User: The target is a bacterial pyridoxamine 5'-phosphate oxidase putative domain-containing protein.

Target sequence: MASPSDRFRQIISYALVTGRDAHGKPTLGAVTSARARVQPSRRLIRDAGGNEHLASHVIYTDAPLTLLHRLWLPGEDTSDFNRARRPVAVDELVDGAGMVRFRKVWL

Starting minibinder: SIYFPGGGSLSPEDAKDLKKYIDRVRASTIPQVRQIYAMLINIILHQSAGFNPEEYEEDEVENENFTEEQKELIREGMRLVREVEKEEDNQ

Modelled complex:
Amino acid sequence: MASPSDRFRQIISYALVTGRDAHGKPTLGAVTSARARVQPSRRLIRDAGGNEHLASHVIYTDAPLTLLHRLWLPGEDTSDFNRARRPVAVDELVDGAGMVRFRKVWL
Amino acid sequence: SIYFPGGGSLSPEDAKDLKKYIDRVRASTIPQVRQIYAMLINIILHQSAGFNPEEYEEDEVENENFTEEQKELIREGMRLVREVEKEEDNQ
């Protein structure tokens, strides 16, 4: 039986925010790669604070991404922490028959 | 074949999967199940057929690479993705 993750054919990278430096800029932990599907989007997305954002991308993945992560799209330079992207929202998708969990990440 | 927006091809394997996922959305009333299969439909539509449901309407499915059967699968997939999105927005 084909897994939904068989459709995640791109590679993203992500790192957890581990703190902030003396200037308030986020510091990042180890960079991890994951399979994902990245698509353009123009959908208005409401964040946890109730603010609306116009998304640029939606990302589908089984990687354990949260709002505390920063990420790079396929082909982006992972050594460039200033250009790491901040998720606007993360939705978890769980099928009703099992423990399969996917994340829908909005940028 | 070289295509730009809306330009892709739908392999027999992808067409079979697209039909399967459409059937699963139609067969379920469980929101989470509908959301997972709508995600898979959305991915196939964009990744393989080149139709992002946010950007195209059903009547814009006119690519010469698709049989009429494939065009109807793509249209139905787009419809269901939008339907599930509306369900998500109304939760």

Model: All structures and outcomes here come from computed predictions, not from measurements.

User: What does N42L do in the binder's second helix?

Model: N42L is predicted to be severely damaging. The asparagine hydrogen-bonds to target Q39 and Y60, whereas the mutant cannot be placed reliably on the target. Leucine is similar in size but has no amide, which suggests that those bonds matter. The starting design remains the current lead.

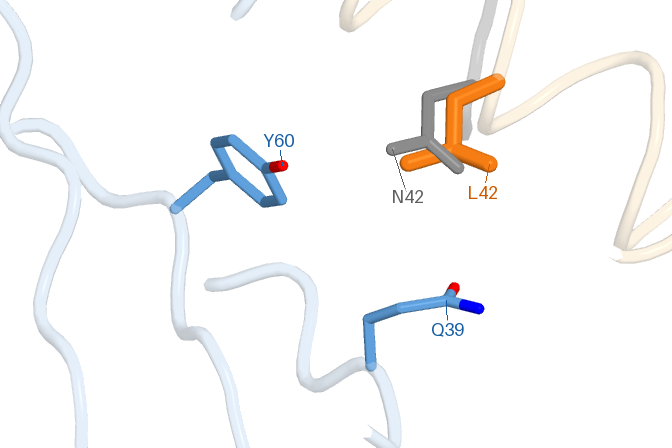
N42L beside target Q39 and Y60, with the old side chain gray, the new one orange and target residues blue. Only one of the repeated predictions is pictured each time, with dashes for its possible hydrogen bonds; the text goes by what most predictions agree on, which may be fewer bonds.

User: What about D89E in the third helix?

Model: D89E is predicted to be tolerated, with no real change, so it is not kept. Either acid forms a salt bridge with target R43, which apparently accommodates both lengths. Binder H46 loses its hydrogen bond to target R37 at no evident cost.

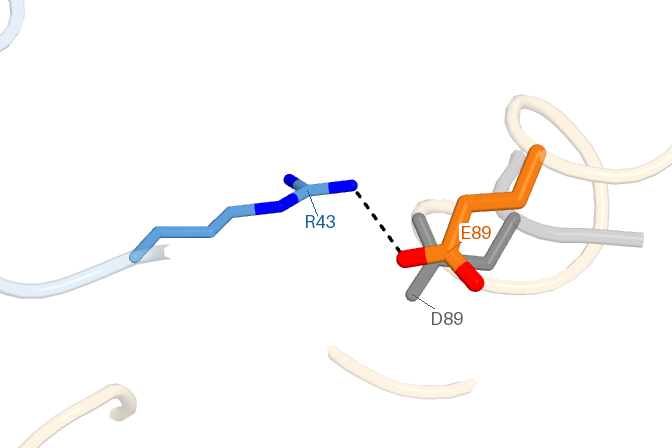
D89E beside target R43.

User: And D14W in the first helix?

Model: The prediction for D14W is neutral, and the current lead stands. The aspartate forms a salt bridge with target R7, while tryptophan finds no lasting contact. That bridge seems dispensable, perhaps because binder D17 also pairs with R7.

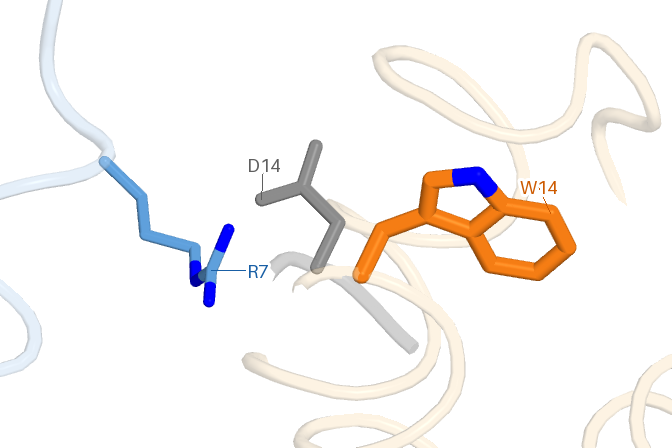
D14W with target R7.

User: How does H46D fare in the second helix?

Model: H46D is predicted to be tolerated without benefit, and is set aside. Histidine hydrogen-bonds to target R37 and rests against Q39 and P40. Aspartate forms a salt bridge with R37 and still touches Q39 but not P40, so gain and loss may cancel.

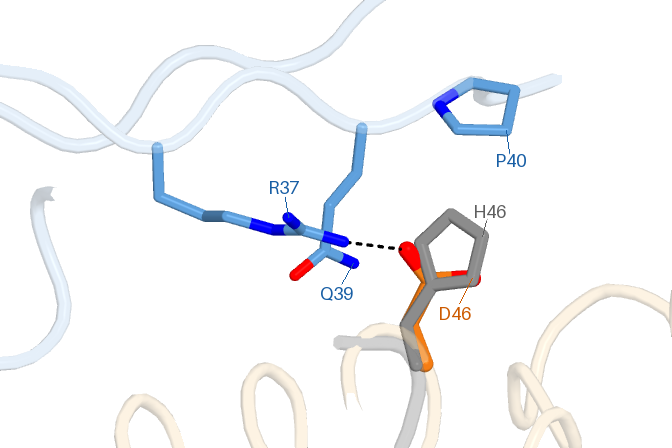
H46D among target R37, Q39 and P40.

User: What happens with I44Y in the same helix?

Model: I44Y is predicted to be damaging. Tyrosine keeps isoleucine's contact with target R7 and adds a hydrogen bond to it, as does binder Q47. However, binder M39 exchanges its contact with target F8 for one with P4. The larger ring may disturb hydrophobic packing that is worth more than the new bonds.

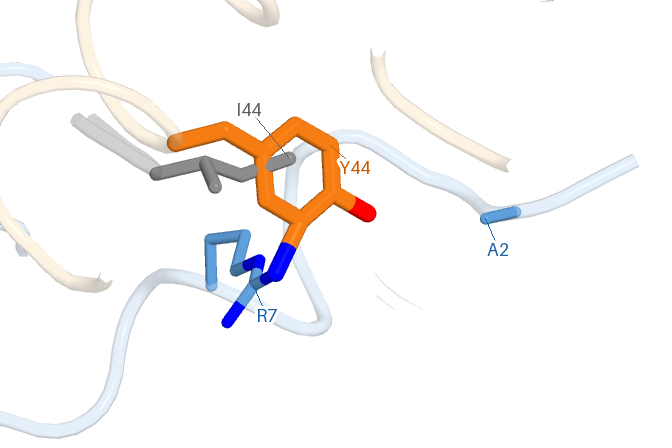
I44Y with target A2 and R7.

User: And Q47L, a turn further along?

Model: The predictions class Q47L as damaging. Glutamine lies against target R37, and the mutant has no dependable bound arrangement to inspect. A purely nonpolar side chain may be a poor neighbor for that charged arginine.

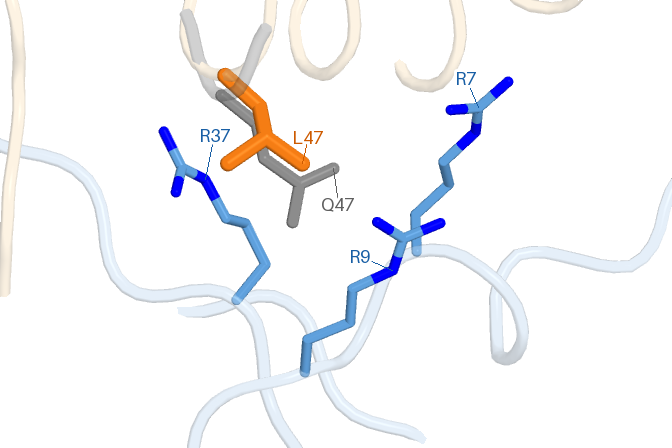
Q47L with target R7, R9 and R37.

User: What does E55Y do in the loop after that helix?

Model: E55Y is predicted to be advantageous, and this mutant becomes the current lead. Glutamate has no persistent target contact, but tyrosine settles against target P40 and R42. Proline's ring and arginine's long side chain plausibly offer good surfaces for an aromatic ring. New hydrogen bonds also link binder Q47 to target R7, and binder E54 to the backbone of target R43.

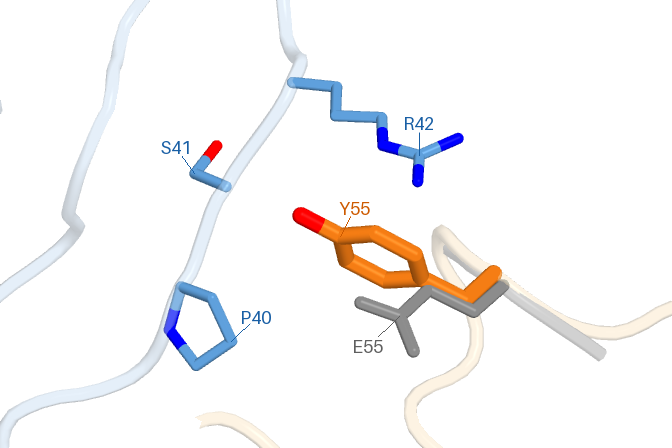
E55Y beside target P40, S41 and R42.

User: How about A38G in the second helix?

Model: A38G is advantageous in the predictions and joins E55Y in the current lead. Neither alanine nor glycine touches the target consistently, so the contacts do not explain the gain.

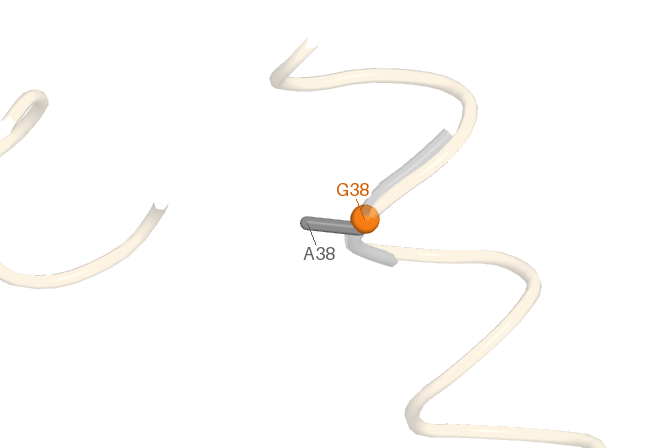
A38G, with no target residue near enough to draw.

User: What comes of H46S?

Model: Predicted to be advantageous, H46S is carried forward too. Serine gives up histidine's contacts with target R37 and P40, but stays against Q39 and hydrogen-bonds to it. Binder N42 regains its own bond to Q39, while binder Q47 loses its bond to target R7. Since aspartate here is merely neutral in the starting design, the benefit may come from a small hydroxyl group suiting Q39.

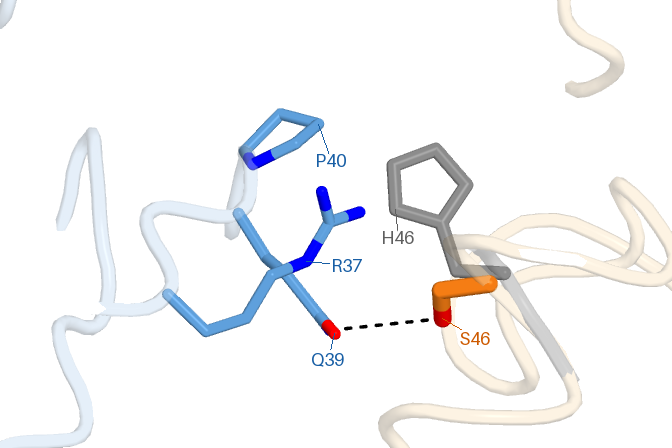
H46S among target R37, Q39 and P40.

User: What if S46H and Y55E are made together?

Model: Together, S46H and Y55E are predicted to be severely damaging. Histidine keeps the hydrogen bond to target Q39 and reaches P40. Glutamate only grazes P40, whereas tyrosine in the current lead lies along target P40, S41 and R42 and bonds to the S41 backbone. Losing that patch probably hurts, but both substitutions undo earlier gains, so neither takes sole blame.

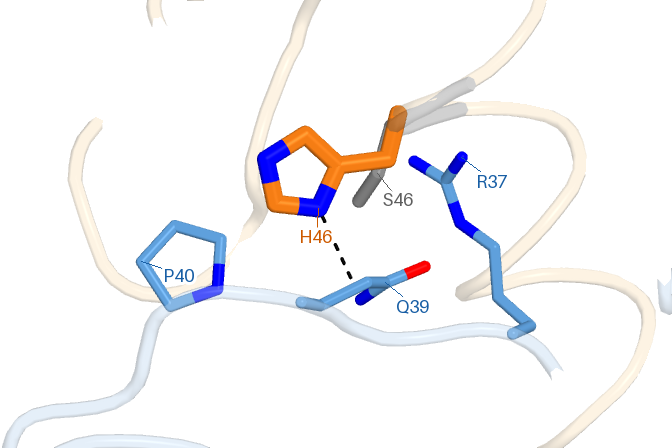
S46H with target R37, Q39 and P40.

User: And Y55W?

Model: Y55W is predicted to be damaging. Tryptophan retains contact with target R42 but loses P40, S41 and the backbone hydrogen bond. Aromatic character alone seems insufficient, and tyrosine's shape and hydroxyl probably fit this loop better.

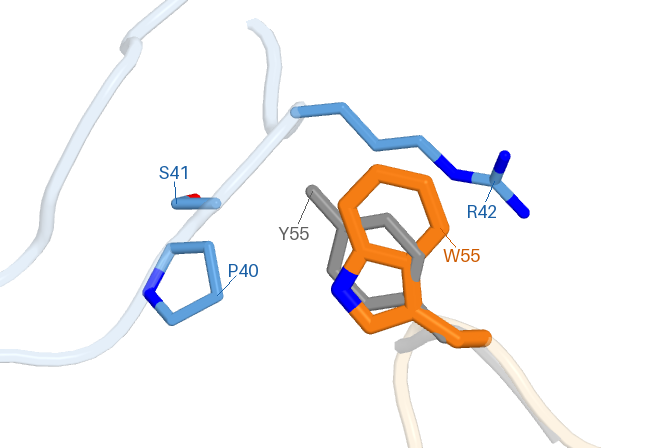
Y55W beside target P40, S41 and R42.

User: What about E54Q next door?

Model: For E54Q, the predicted effect is damaging. Glutamate touches target S41 and R43, and hydrogen-bonds to S41 and the R42 backbone. Glutamine keeps a bond from its own backbone to R42 and adds one to the R43 backbone, but loses the rest. Binder E85 and E88 gain interactions with R43 without compensating. A carboxylate may simply be the better acceptor in this positively charged loop.

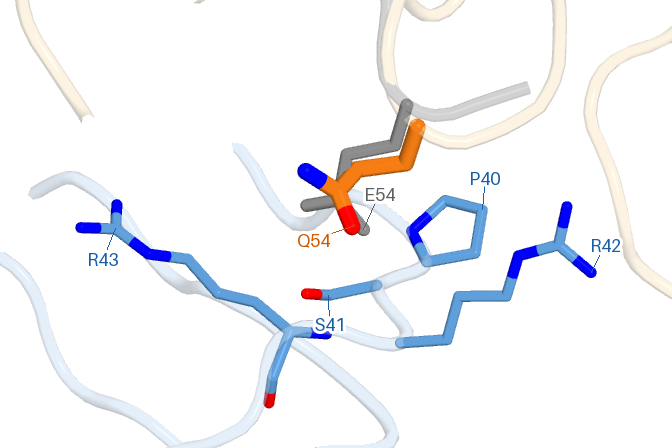
E54Q with target P40, S41, R42 and R43.

User: How do M39Y and N42H fare together in the second helix?

Model: The M39Y and N42H pair is predicted to be highly damaging. Methionine nestles among target F8, Y60, L93 and F102, while tyrosine loses F8 and F102 and reaches K104. Histidine keeps asparagine's bond to target Q39 but not to Y60. Binder Q32, I43 and S46 also lose packing with target V94, F8 and Q39 respectively, although binder Q47 gains a bond to target R7. The bulkier rings may unseat the helix, but their effects cannot be separated.

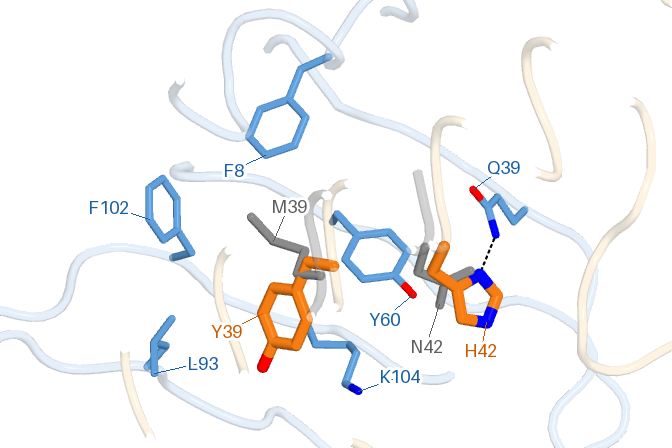
M39Y and N42H with target F8, Q39, Y60, L93, F102 and K104.

User: What does E54W do?

Model: E54W is predicted to be severely damaging. Tryptophan only leans on target R43, and glutamate's hydrogen bonds to S41 and R42 disappear. Glutamine retains some bonding and costs less, which supports the inference that this position depends on polar interactions.

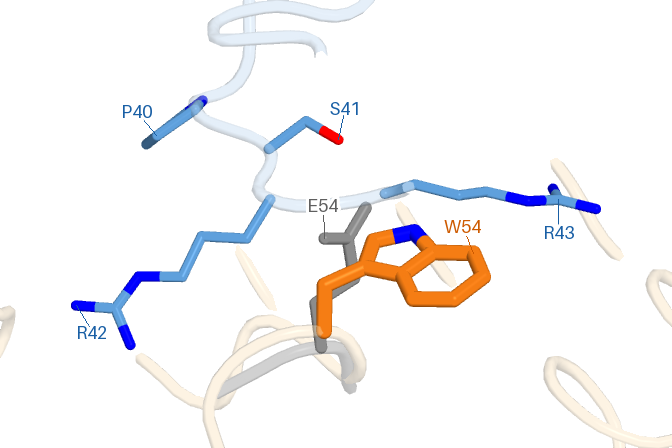
E54W with target P40, S41, R42 and R43.

User: And E85Q in the third helix?

Model: E85Q is predicted to be tolerated, leaving the current lead unchanged. Glutamine loses the salt bridge to target R43 but stays against it and hydrogen-bonds to target K104. That new bond may offset the missing charge.

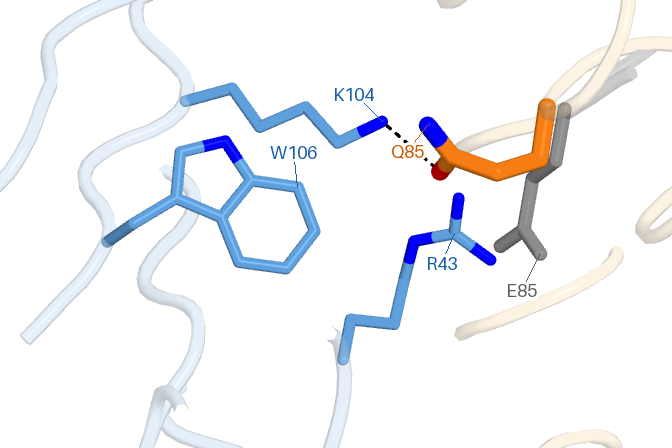
E85Q with target R43, K104 and W106.

User: How about I43V in the second helix?

Model: I43V comes out neutral in the predictions and is not adopted. Valine keeps isoleucine's contacts with target F8, R37 and Y60 but no longer reaches R7. Binder L40 loses target P4, while binder D14, I36 and S46 gain contacts with target R9, D95 and R37 respectively. The smaller branched side chain appears to preserve the essential packing.

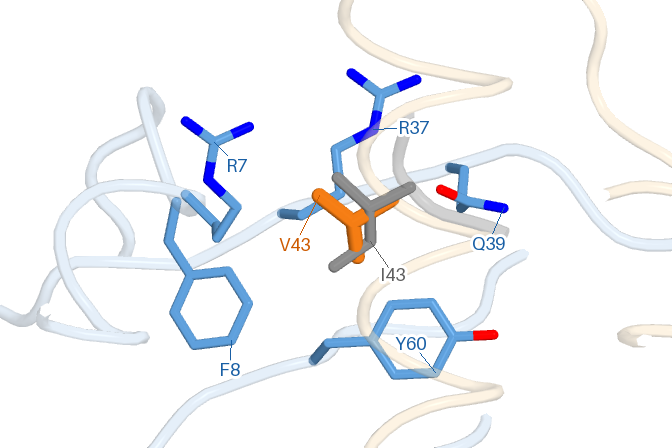
I43V among target R7, F8, R37, Q39 and Y60.

User: What happens when Q47D is combined with N63D in a binder loop?

Model: Q47D with N63D is predicted to be advantageous, and both enter the current lead. Q47 hydrogen-bonds to target R37 and the R7 backbone, whereas D47 stays against R37 and forms a salt bridge with it. Binder L40 also gains contact with target R7. Binder position 63 has no stable target contact before or after. The salt bridge is a plausible cause, but neither substitution is tested alone.

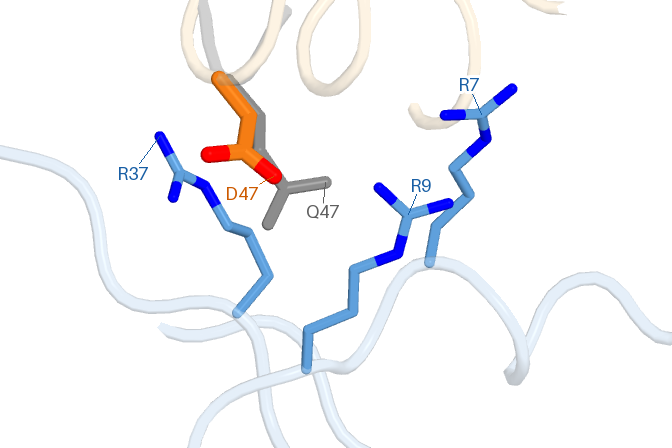
Q47D with target R7, R9 and R37.

User: Which design is best overall?

Model: The best carries A38G, H46S, Q47D, E55Y and N63D. It is predicted to be far better than the start, with a confidently modelled interface.

Its sequence: SIYFPGGGSLSPEDAKDLKKYIDRVRASTIPQVRQIYGMLINIILSDSAGFNPEYYEEDEVEDENFTEEQKELIREGMRLVREVEKEEDNQ

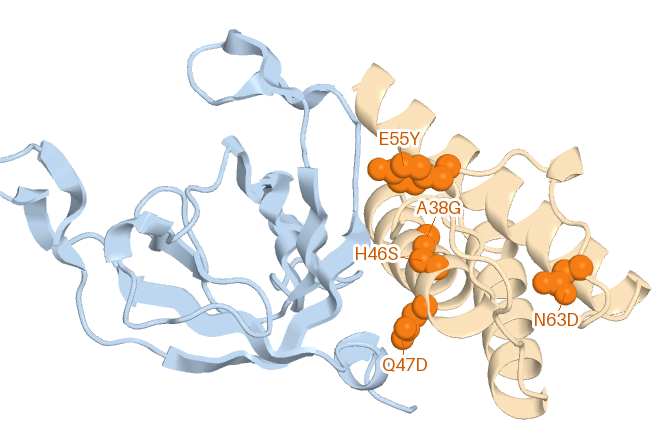
The whole final complex, with the target pale blue, the binder pale orange and side chains that differ from the start as orange spheres.

User: What does this target want from a binder?

Model: The predictions favor a helix with moderately sized hydrophobic side chains: binder M39 against target F8, Y60, L93 and F102, isoleucine or valine at 43, and I44 against target R7. Beside these, they favor compact polar residues: binder N42 bonding to target Q39 and Y60, binder S46 to Q39, and probably binder D47 pairing with target R37. Glycine at binder position 38 also helps, for unclear reasons.

Along the target loop from P40 to R43, they favor glutamate at binder position 54 for hydrogen bonding and tyrosine at 55 for close packing. The outlying acids facing target R7 and R43 are more forgiving, as binder D14, E85 and D89 each tolerate the replacement tried.

The binder changes to avoid are leucine at 42 or 47, tyrosine at 44, the combination of M39Y and N42H, removing the carboxylate at 54, and giving up tyrosine at 55, even for tryptophan.